# Tuning an antibody Fv against a DUF86 domain-containing protein

A tryptophan on one of the target's helices was the most distinctive residue of this binding site, which also took in neighbouring helical surface and a loop bearing an arginine and a glutamate. The target was a bacterial DUF86 domain-containing protein, and the binder was an antibody Fv. Every structure and every verdict on binding came from computation, not measurement.

Target sequence: MRPEARTYLWEAAEAAKLAYAFARERSLTEFSSDILVRSAVERQLGILGEALNRLRRIDPGVADRVPNLARIVGMRNLLAHEYGDIDTEIVWRAATTDMTALISVLGAMLGEP

Starting design: VH: QVQLQESGPGLVKPSQTLSLTCSFSGFSMSISYVIVGWIRQPSGKGLEWLAYIRGSGITAYNPSLKSRLTISKDTSKNQVSLKITSVTAADTAVYFCARDQFGIFYYWGQGTLVTVSS VL: DIQMTQSTSSLSASVGDRVTITCRASQRIDIFVAWYQQKPGKAVKLLIYYADYLQSGVPSRFSGSGSGTDYTLTISSLQQEDFATYFCQQDLYLPYTFGQGTKLEIK

A model of the two together, with the target as the first chain:
């Protein structure tokens, strides 16, 4: 694996774990009403999507192994735009329901030589 | 191949400062996300995480010991150091350094015994 | 702090046995459990991470399972070299915390 690809995987894994850790202690209702936590989660999802986008550009073969990469990068693009409010349930679900599988795969990839 | 090795004083008197060094090979702390941590094991007891340091210099400490711990690195020497101030008999343990990856300790040193005794 | 509890401190078994070691977390930690093997005079060895992922170079007779708060390490057919102390560890929140250990001994 190229050193740059490994760096982007590390960035993605950390952001994913932080987004999950921040969001998992809150119900959707609590998450929706807490601008501080929502902002923190959205930032980590943005960092995650950017790292995976850079990974895809420099090493498509490694990127193909990341589940739901296009969806995650798409989430980053939506979070970066100001043309409308993103649905807080979509953000919460991305950070909670989908995140543990991603973290597991990224961790396994980082454990390879 | 990743290898880590601890070195320390063996014996330290109470109230003194315990200084430990982790020397490693097969990776570099010049990479900002690389993490080295310290874990200890008192005789016949479980493992206790103490601290980590990242290649970026960011640190974290176990809150139960935070006021007594200092972790630092020397990137050019491939070394990480831990200091514990004001030691007591409760600090007697085998001390391990390990490569930490988001709280998973992939590679460990063999440990070094430190005894705190008058 | 999250407490990790291994209720069995010592377990006796014979070569060829199926062995299960258990660990309970004081709160939900989902997949964020690792398992380690410790032998006297040797470096601690990572076996399992994220509850059920096998570390490279670890024999396939080792497996992990569990979710929520209850986790197990299973050795499907015990070998002579597997007699050791086994620790679980949570990696979700700082400080990282370990179980007390389960010593696996020759019966």
């Amino acid at each position: 694996m190229r050193p740059e690809a490994r760096t982007y995987l590390w960035e993605a894994a950390e952001a994913a774990k932080l987004a999950y850790a921040f969001a998992r202690e809150r119900s959707l209702t609590e998450f929706s009403s807490d601008i501080l936590v929502r902002s923190a989660v959205e930032r980590q999802l943005g960092i995650l999507g950017e790292a995976l986008n850079r990974l895809r550009r420099i090493d498509p073969g490694v990127a193909d192994r990341v589940p739901n990469l296009a969806r995650i990068v798409g989430m980053r693009n939506l979070l970066a735009h100001e043309y409308g409010d993103i649905d807080t349930e979509i953000v919460w679900r991305a950070a909670t329901t989908d995140m543990t599988a991603l973290i597991s795969v990224l961790g396994a990839m980082l454990g390879e030589p | 191949q990743v290898q880590l090795q601890e070195s320390g004083p063996g014996l330290v008197k109470p109230s003194q400062t315990l200084s430990l060094t982790c020397s490693f090979s097969g990776f570099s702390m010049s990479i900002s996300y690389v993490i080295v941590g310290w874990i200890r094991q008192p005789s016949g007891k479980g493992l206790e995480w103490l601290a980590y340091i990242r290649g970026s210099g960011i640190t974290a400490y176990n809150p139960s010991l935070k006021s007594r711990l200092t972790i630092s690195k020397d990137t050019s020497k491939n070394q990480v150091s831990l200091k514990i101030t004001s030691v007591t008999a409760a600090d007697t343990a085998v001390y391990f350094c390990a490569r930490d990856q988001f709280g998973i300790f992939y590679y460990w040193g063999q440990g070094t015994l430190v005894t705190v005794s008058s | 702090d999250i407490q990790m509890t291994q209720s069995t401190s010592s377990l006796s078994a014979s070569v060829g046995d199926r062995v299960t070691i258990t660990c309970r977390a004081s709160q939900r930690i989902d997949i964020f459990v690792a398992w380690y093997q410790q032998k006297p005079g040797k470096a601690v060895k990572l076996l399992i991470y994220y509850a059920d992922y096998l570390q490279s170079g670890v024999p396939s007779r080792f497996s992990g399972s569990g979710s929520g708060t209850d986790y197990t390490l299973t050795i499907s057919s015990l070998q002579q070299e597997d007699f050791a102390t086994y620790f679980c560890q949570q990696d979700l929140y700082l400080p990282y915390t370990f179980g007390q250990g389960t010593k696996l001994e020759i019966k």

Residues are numbered sequentially along each chain, not by an antibody convention, and "heavy" and "light" always denote the binder. In the starting model, the heavy chain gathered around target Trp10 and Glu14. The light chain covered target Lys17, Tyr20, Arg24 and Glu25, along with the helix from Thr100 to Ala108. Each round began from the best design so far, called the baseline, and was compared with it.

## Round 1: light L92S

In the light L92S variant, the binder's predicted hold on the target was weaker. Light Leu92, in CDR-L3, had rested against target Tyr20 and Arg24, whereas the serine variant could not be placed reliably. Serine probably offered too little nonpolar surface to cover this patch, and leucine stayed.

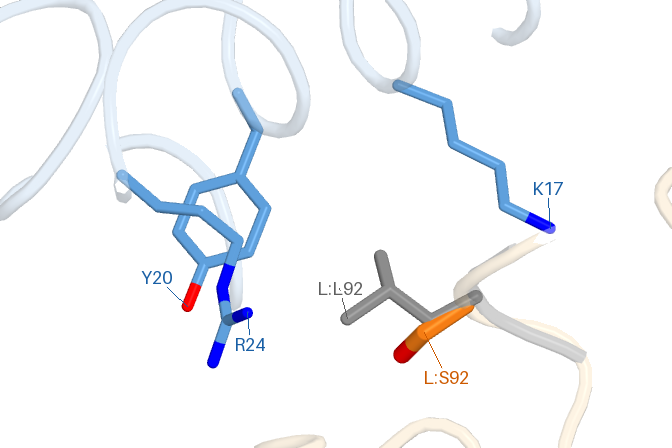
Light L92S is overlaid on the earlier pose beside target Lys17, Tyr20 and Arg24, with the old side chain gray, the new one orange and target residues blue. In every panel, a dashed line is a polar contact in that particular model; some don't hold up in repeat predictions, and the text doesn't count them.

## Round 2: light R28K

With light R28K engineered in, the binder was predicted to be a looser partner. Light Arg28, in CDR-L1, had formed a backbone hydrogen bond with target Arg24 despite their like charges. Lysine kept the positive charge, but no dependable model of the complex emerged to explain the loss. Arginine was retained.

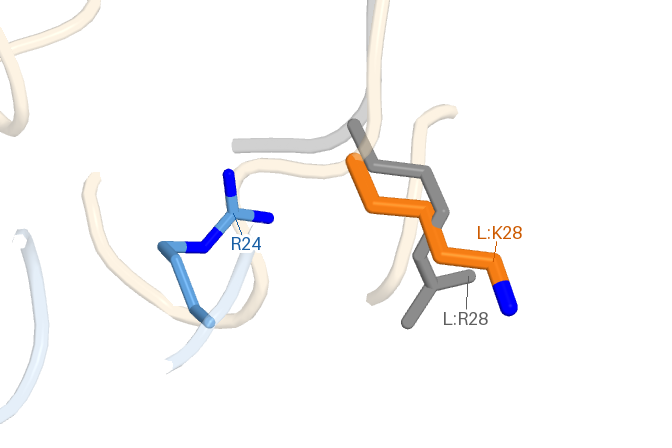
Light R28K is shown with target Arg24.

## Round 3: light I31W

Light I31W rendered the binder less sticky toward the target in the prediction. Light Ile31, in CDR-L1, had lain against target Thr100, and the variant's binding position was uncertain. The large indole ring may have been hard to fit beside the helix. The baseline stood.

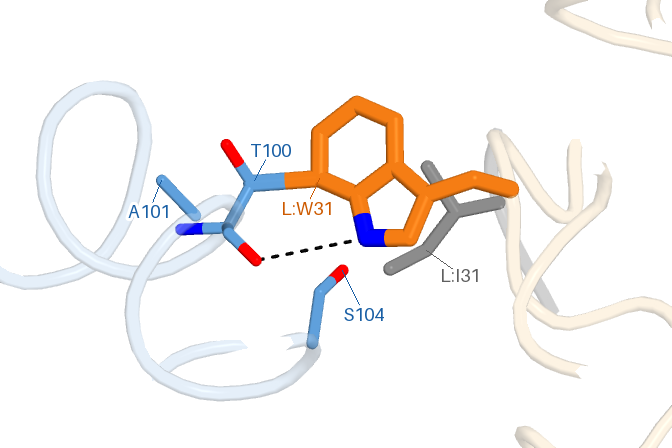
Light I31W is shown with target Thr100, Ala101 and Ser104.

## Round 4: light Y53R

Once light Y53R was introduced, the binder was predicted to bind far more tightly. Light Tyr53, in CDR-L2, had leaned on target Ser104 and Ala108. Arginine preserved that packing and added hydrogen bonds to the serine's side chain and backbone. Its long, flexible arm probably brought donors within reach of oxygens that the rigid tyrosine had missed. This variant became the baseline.

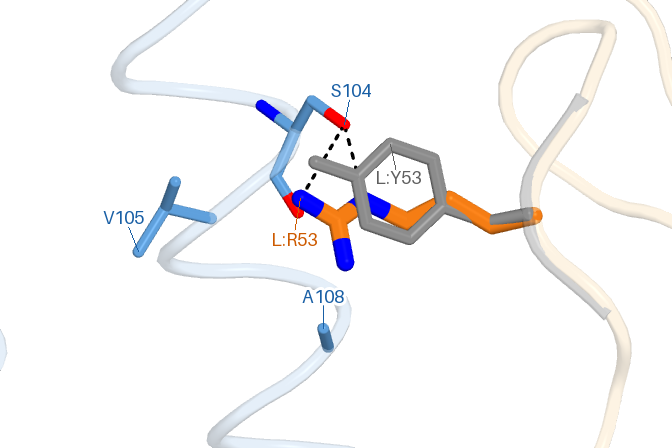
Light Y53R is shown with target Ser104, Val105 and Ala108.

## Round 5: heavy I35F/light Y93K

Heavy I35F/light Y93K weakened the computed interaction. In CDR-H1, heavy Ile35 had only grazed target Trp10, while phenylalanine packed against it. In CDR-L3, light Tyr93 had hydrogen-bonded to target Arg24 and Glu25; lysine formed a salt bridge with the glutamate but brought its positive charge near the arginine. Either repulsion or added bulk could have been responsible, and neither substitution was kept.

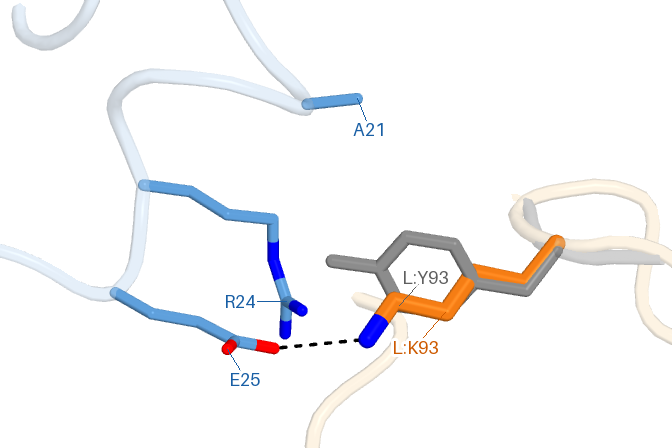
Light Y93K is shown with target Ala21, Arg24 and Glu25.

## Round 6: heavy R54N

In the heavy R54N variant, the modelled hold on the target was far weaker. In the baseline, heavy Arg54 of CDR-H2 lay against target Trp10 and formed a salt bridge with target Glu14. Asparagine made no lasting contact, presumably because it lacked both the reach and the charge. Arginine stayed.

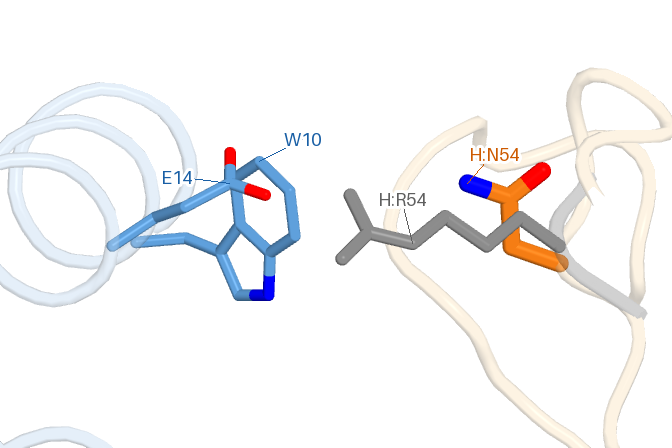
Heavy R54N is shown with target Trp10 and Glu14.

## Round 7: light Y93E

With light Y93E built in, the binder was predicted to be an essentially unchanged partner. Glutamate exchanged the tyrosine's hydrogen bonds to target Arg24 and Glu25 for a salt bridge with that arginine. Target Arg24 also gained a hydrogen bond from light Gln27 but lost its salt bridge with light Asp30. The gains and losses apparently cancelled, and the baseline was retained.

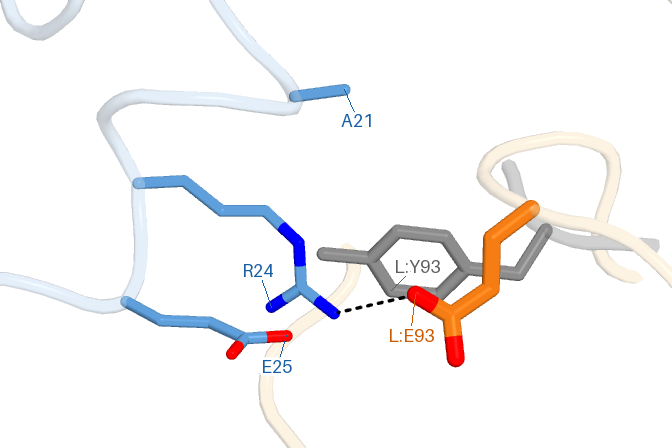
Light Y93E is shown with target Ala21, Arg24 and Glu25.

## Round 8: light Y49L

Light Y49L left the binder about as sticky as before in the prediction. Light Tyr49, a framework residue, had touched target Ala108. Leucine made no persistent contact, but neighbouring light Tyr50 now met target Gly107, which may have compensated. The substitution was not carried forward.

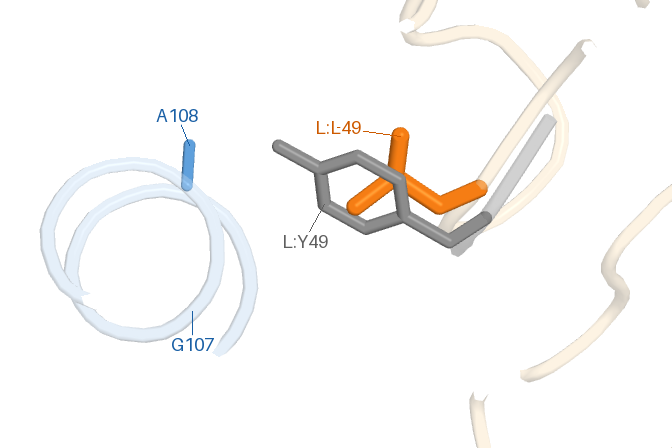
Light Y49L is shown with target Gly107 and Ala108.

## Round 9: light R28D/I31L

Once light R28D/I31L was introduced, the binder was expected to bind far more loosely. Light Arg28 had made a backbone hydrogen bond with target Arg24, and light Ile31 had packed against target Thr100. Although an aspartate near an arginine looked attractive on charge alone, the variant had no reliable bound arrangement, so the cause remained unresolved. Both substitutions were dropped.

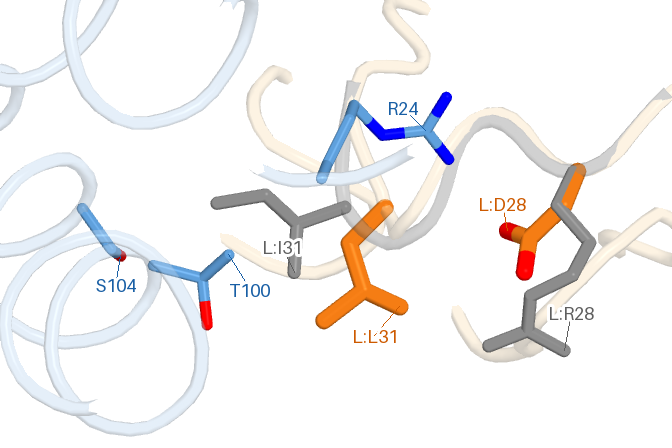
Light R28D/I31L is overlaid on the earlier pose beside target Arg24, Thr100 and Ser104.

## Round 10: heavy F102G/light R53N

The predicted effect of heavy F102G/light R53N was to weaken the interaction. Heavy Phe102, in CDR-H3, had covered target Trp10, Ala13 and Glu14; glycine kept only the backbone hydrogen bond to target Lys17. Light Asn53 still hydrogen-bonded to target Ser104, but lost the arginine's bond to that residue's backbone and its packing on the helix. Either loss of contact could have mattered, and the baseline stood.

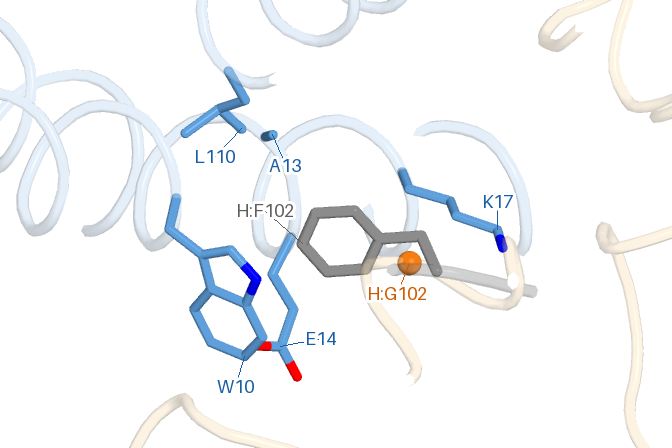
Heavy F102G is shown with target Trp10, Ala13, Glu14, Lys17 and Leu110.

## Round 11: heavy F102L/light F32Q

In the heavy F102L/light F32Q variant, the computed hold was far weaker. Heavy Phe102 had covered the patch around target Trp10, while light Phe32, in CDR-L1, had spanned target Lys17, Tyr20 and Ile103. No trustworthy complex was obtained. Polar glutamine may have been a poor replacement for a ring bridging two helices, but this round could not separate the substitutions. Neither was kept.

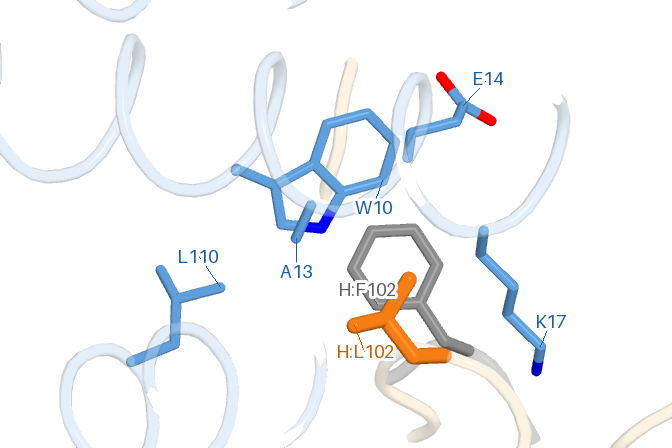
Heavy F102L is overlaid on the earlier pose beside target Trp10, Ala13, Glu14, Lys17 and Leu110.

## Round 12: heavy I35T

With heavy I35T engineered in, the binder was predicted to be a tighter partner. Heavy Ile35 had merely brushed target Trp10, and the smaller, more polar threonine had no consistent target contact. Elsewhere, light Ile31 gained packing against target Ser104. The contacts offered no direct explanation, although the Fv may have settled a little differently. Heavy Thr35 joined light Arg53 in the baseline.

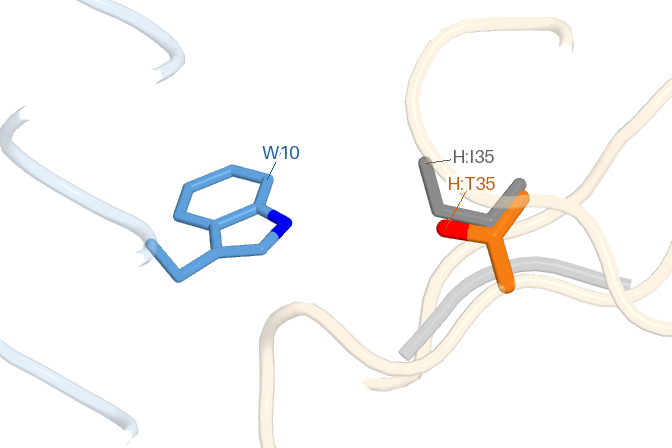
Heavy I35T is shown with target Trp10.

## Round 13: heavy R54K/F102L

Heavy R54K/F102L made little difference to the binder's predicted stickiness. Heavy Lys54 kept the salt bridge with target Glu14, though not the arginine's packing on target Trp10. Heavy Leu102 reproduced the phenylalanine's contacts, while heavy Gln101 lost touch with target Leu110. Conserving the charge and the nonpolar cover seemed sufficient, but the baseline did not change.

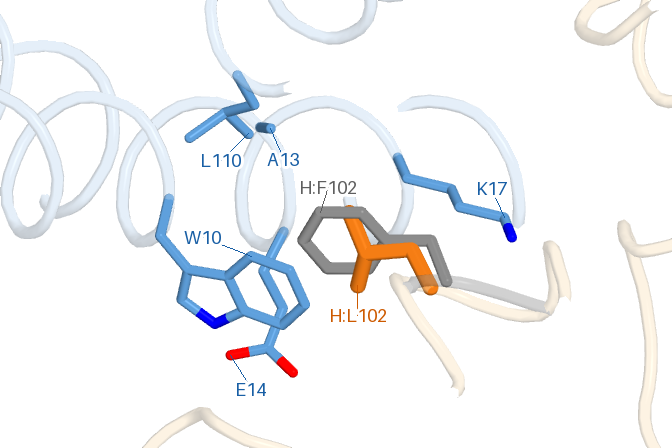
Heavy F102L is shown with target Trp10, Ala13, Glu14, Lys17 and Leu110.

## Round 14: heavy I104T

Once heavy I104T was introduced, the binder was predicted to bind more loosely. Neither isoleucine nor threonine at this CDR-H3 position stayed in contact with the target, so the interface did not account for the result. Isoleucine, which may have supported the loop from within, was retained.

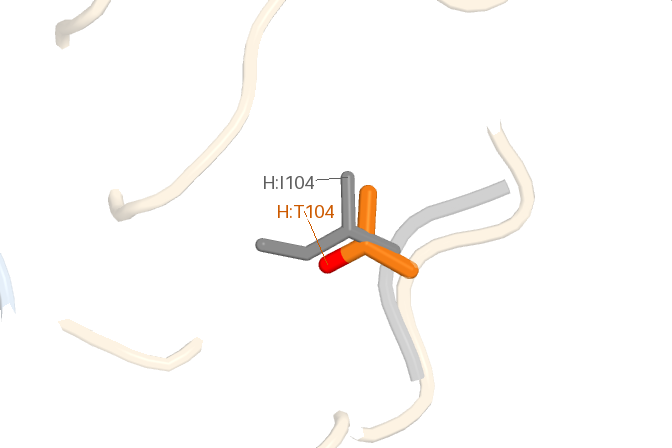
Heavy I104T is shown with no target residue near enough to be drawn.

## Round 15: heavy F102W/light D91N

Heavy F102W/light D91N left the computed interaction about the same. Heavy Trp102 extended the phenylalanine's packing to target Lys17 and Leu110 and hydrogen-bonded to target Glu14, but gave up the backbone bond to the lysine. Light Asp91, in CDR-L3, had also made a backbone hydrogen bond to that lysine, which asparagine scarcely reached. Heavy Gln101 lost its contact with target Leu110. New contacts seemed only to replace old ones, and the pair was set aside.

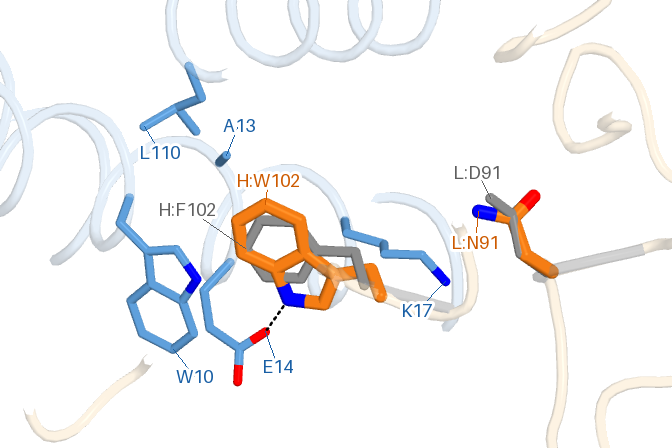
Heavy F102W/light D91N is shown with target Trp10, Ala13, Glu14, Lys17 and Leu110.

## Round 16: heavy F102W

With heavy F102W alone, the predicted hold on the target was weaker. Tryptophan again packed more widely and bonded to target Glu14, at the cost of the backbone bond to target Lys17 and the contact between heavy Gln101 and target Leu110. Broader contact thus did not ensure a better prediction. Light D91N had apparently offset the penalty in round 15, for reasons the contacts did not reveal. The baseline stood.

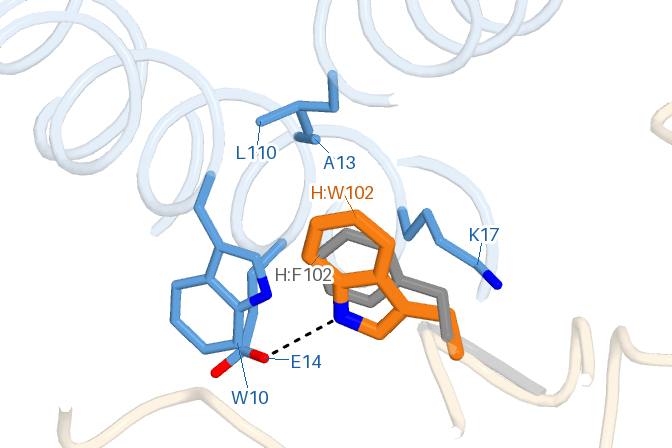
Heavy F102W is shown with target Trp10, Ala13, Glu14, Lys17 and Leu110.

## Round 17: heavy Y33F

With heavy Y33F built in, the binder was expected to be a looser partner. Both rings at this CDR-H1 position lay against target Thr7 and Trp10. The tyrosine's hydroxyl appeared to matter, although no contact showed why, and tyrosine stayed.

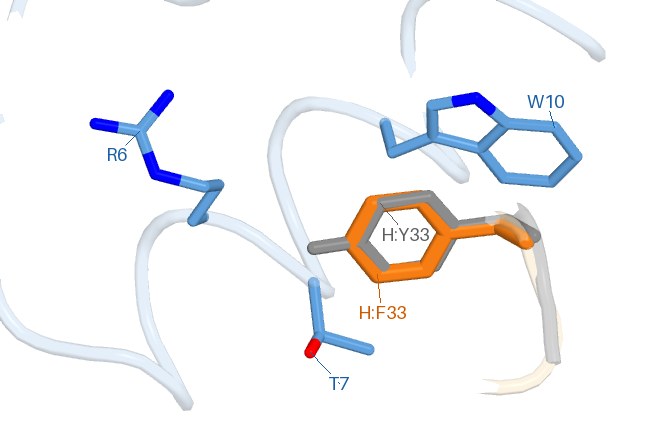
Heavy Y33F is shown with target Arg6, Thr7 and Trp10.

## Round 18: heavy F102L/light Y93D

Heavy F102L/light Y93D rendered the binder stickier toward the target in the prediction. Heavy Leu102 kept the packing on target Trp10, Ala13 and Glu14 and the backbone bond to target Lys17. Light Asp93 replaced the tyrosine's hydrogen bonds with a salt bridge to target Arg24, which, as in round 7, gained a bond from light Gln27 and lost its bridge to light Asp30.

In addition, light Ile31 reached target Ile103, and light Tyr50 reached target Gly107. A closer fit along that helix may have contributed, but neither substitution was tested alone, so the credit belonged to the pair. Both were kept.

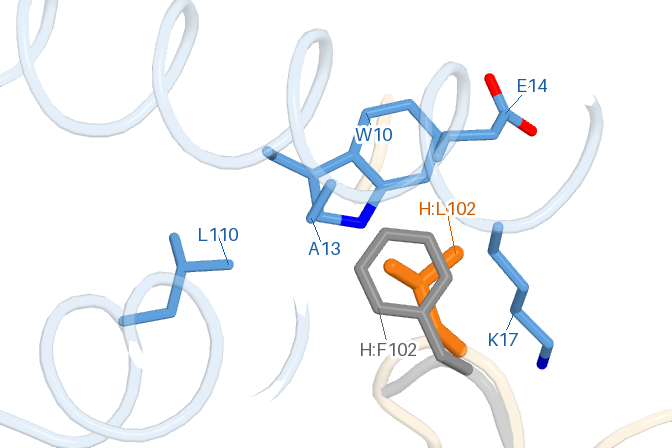
Heavy F102L is shown with target Trp10, Ala13, Glu14, Lys17 and Leu110.

## The resulting design

The best design overall carried heavy I35T/F102L and light Y53R/Y93D. It was predicted to bind far better than the starting Fv, and its interface was modelled with confidence.

Final design: VH: QVQLQESGPGLVKPSQTLSLTCSFSGFSMSISYVTVGWIRQPSGKGLEWLAYIRGSGITAYNPSLKSRLTISKDTSKNQVSLKITSVTAADTAVYFCARDQLGIFYYWGQGTLVTVSS VL: DIQMTQSTSSLSASVGDRVTITCRASQRIDIFVAWYQQKPGKAVKLLIYYADRLQSGVPSRFSGSGSGTDYTLTISSLQQEDFATYFCQQDLDLPYTFGQGTKLEIK

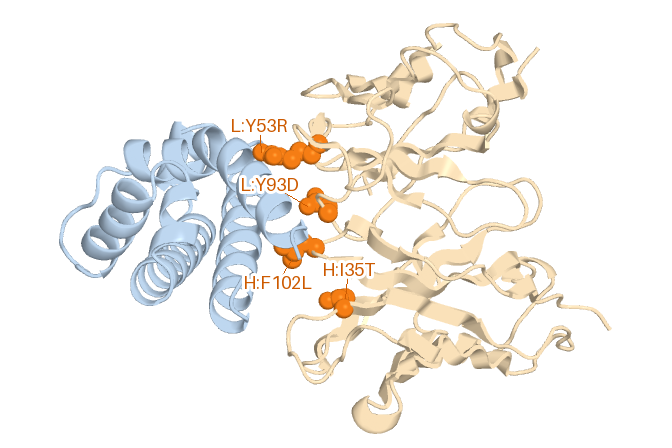
The whole final complex is shown with the target pale blue, the binder pale orange and the side chains that differ from the start as orange spheres.

## What this target wants from a binder

Around target Trp10 and Glu14, the predictions favored a long, positively charged side chain at heavy 54, tyrosine at heavy 33, and leucine or phenylalanine at heavy 102 with its backbone bond to target Lys17 intact. Behind the contact surface, they preferred threonine at heavy 35 but isoleucine at heavy 104.

Along the helix bearing target Ser104, they favored arginine at light 53, which combined packing with hydrogen bonds and gave the largest predicted gain, together with isoleucine at light 31. Near target Tyr20 and Arg24, the best design kept nonpolar light Phe32 and Leu92, as well as light Arg28. Aspartate at light 93 was favored in combination with heavy Leu102.

The predictions argued against a short, neutral residue at heavy 54, tryptophan alone at heavy 102 or light 31, and a small polar residue at light 92. Even the conservative heavy Y33F and light R28K lowered predicted binding, so chemical similarity was no guarantee that a substitution would be tolerated.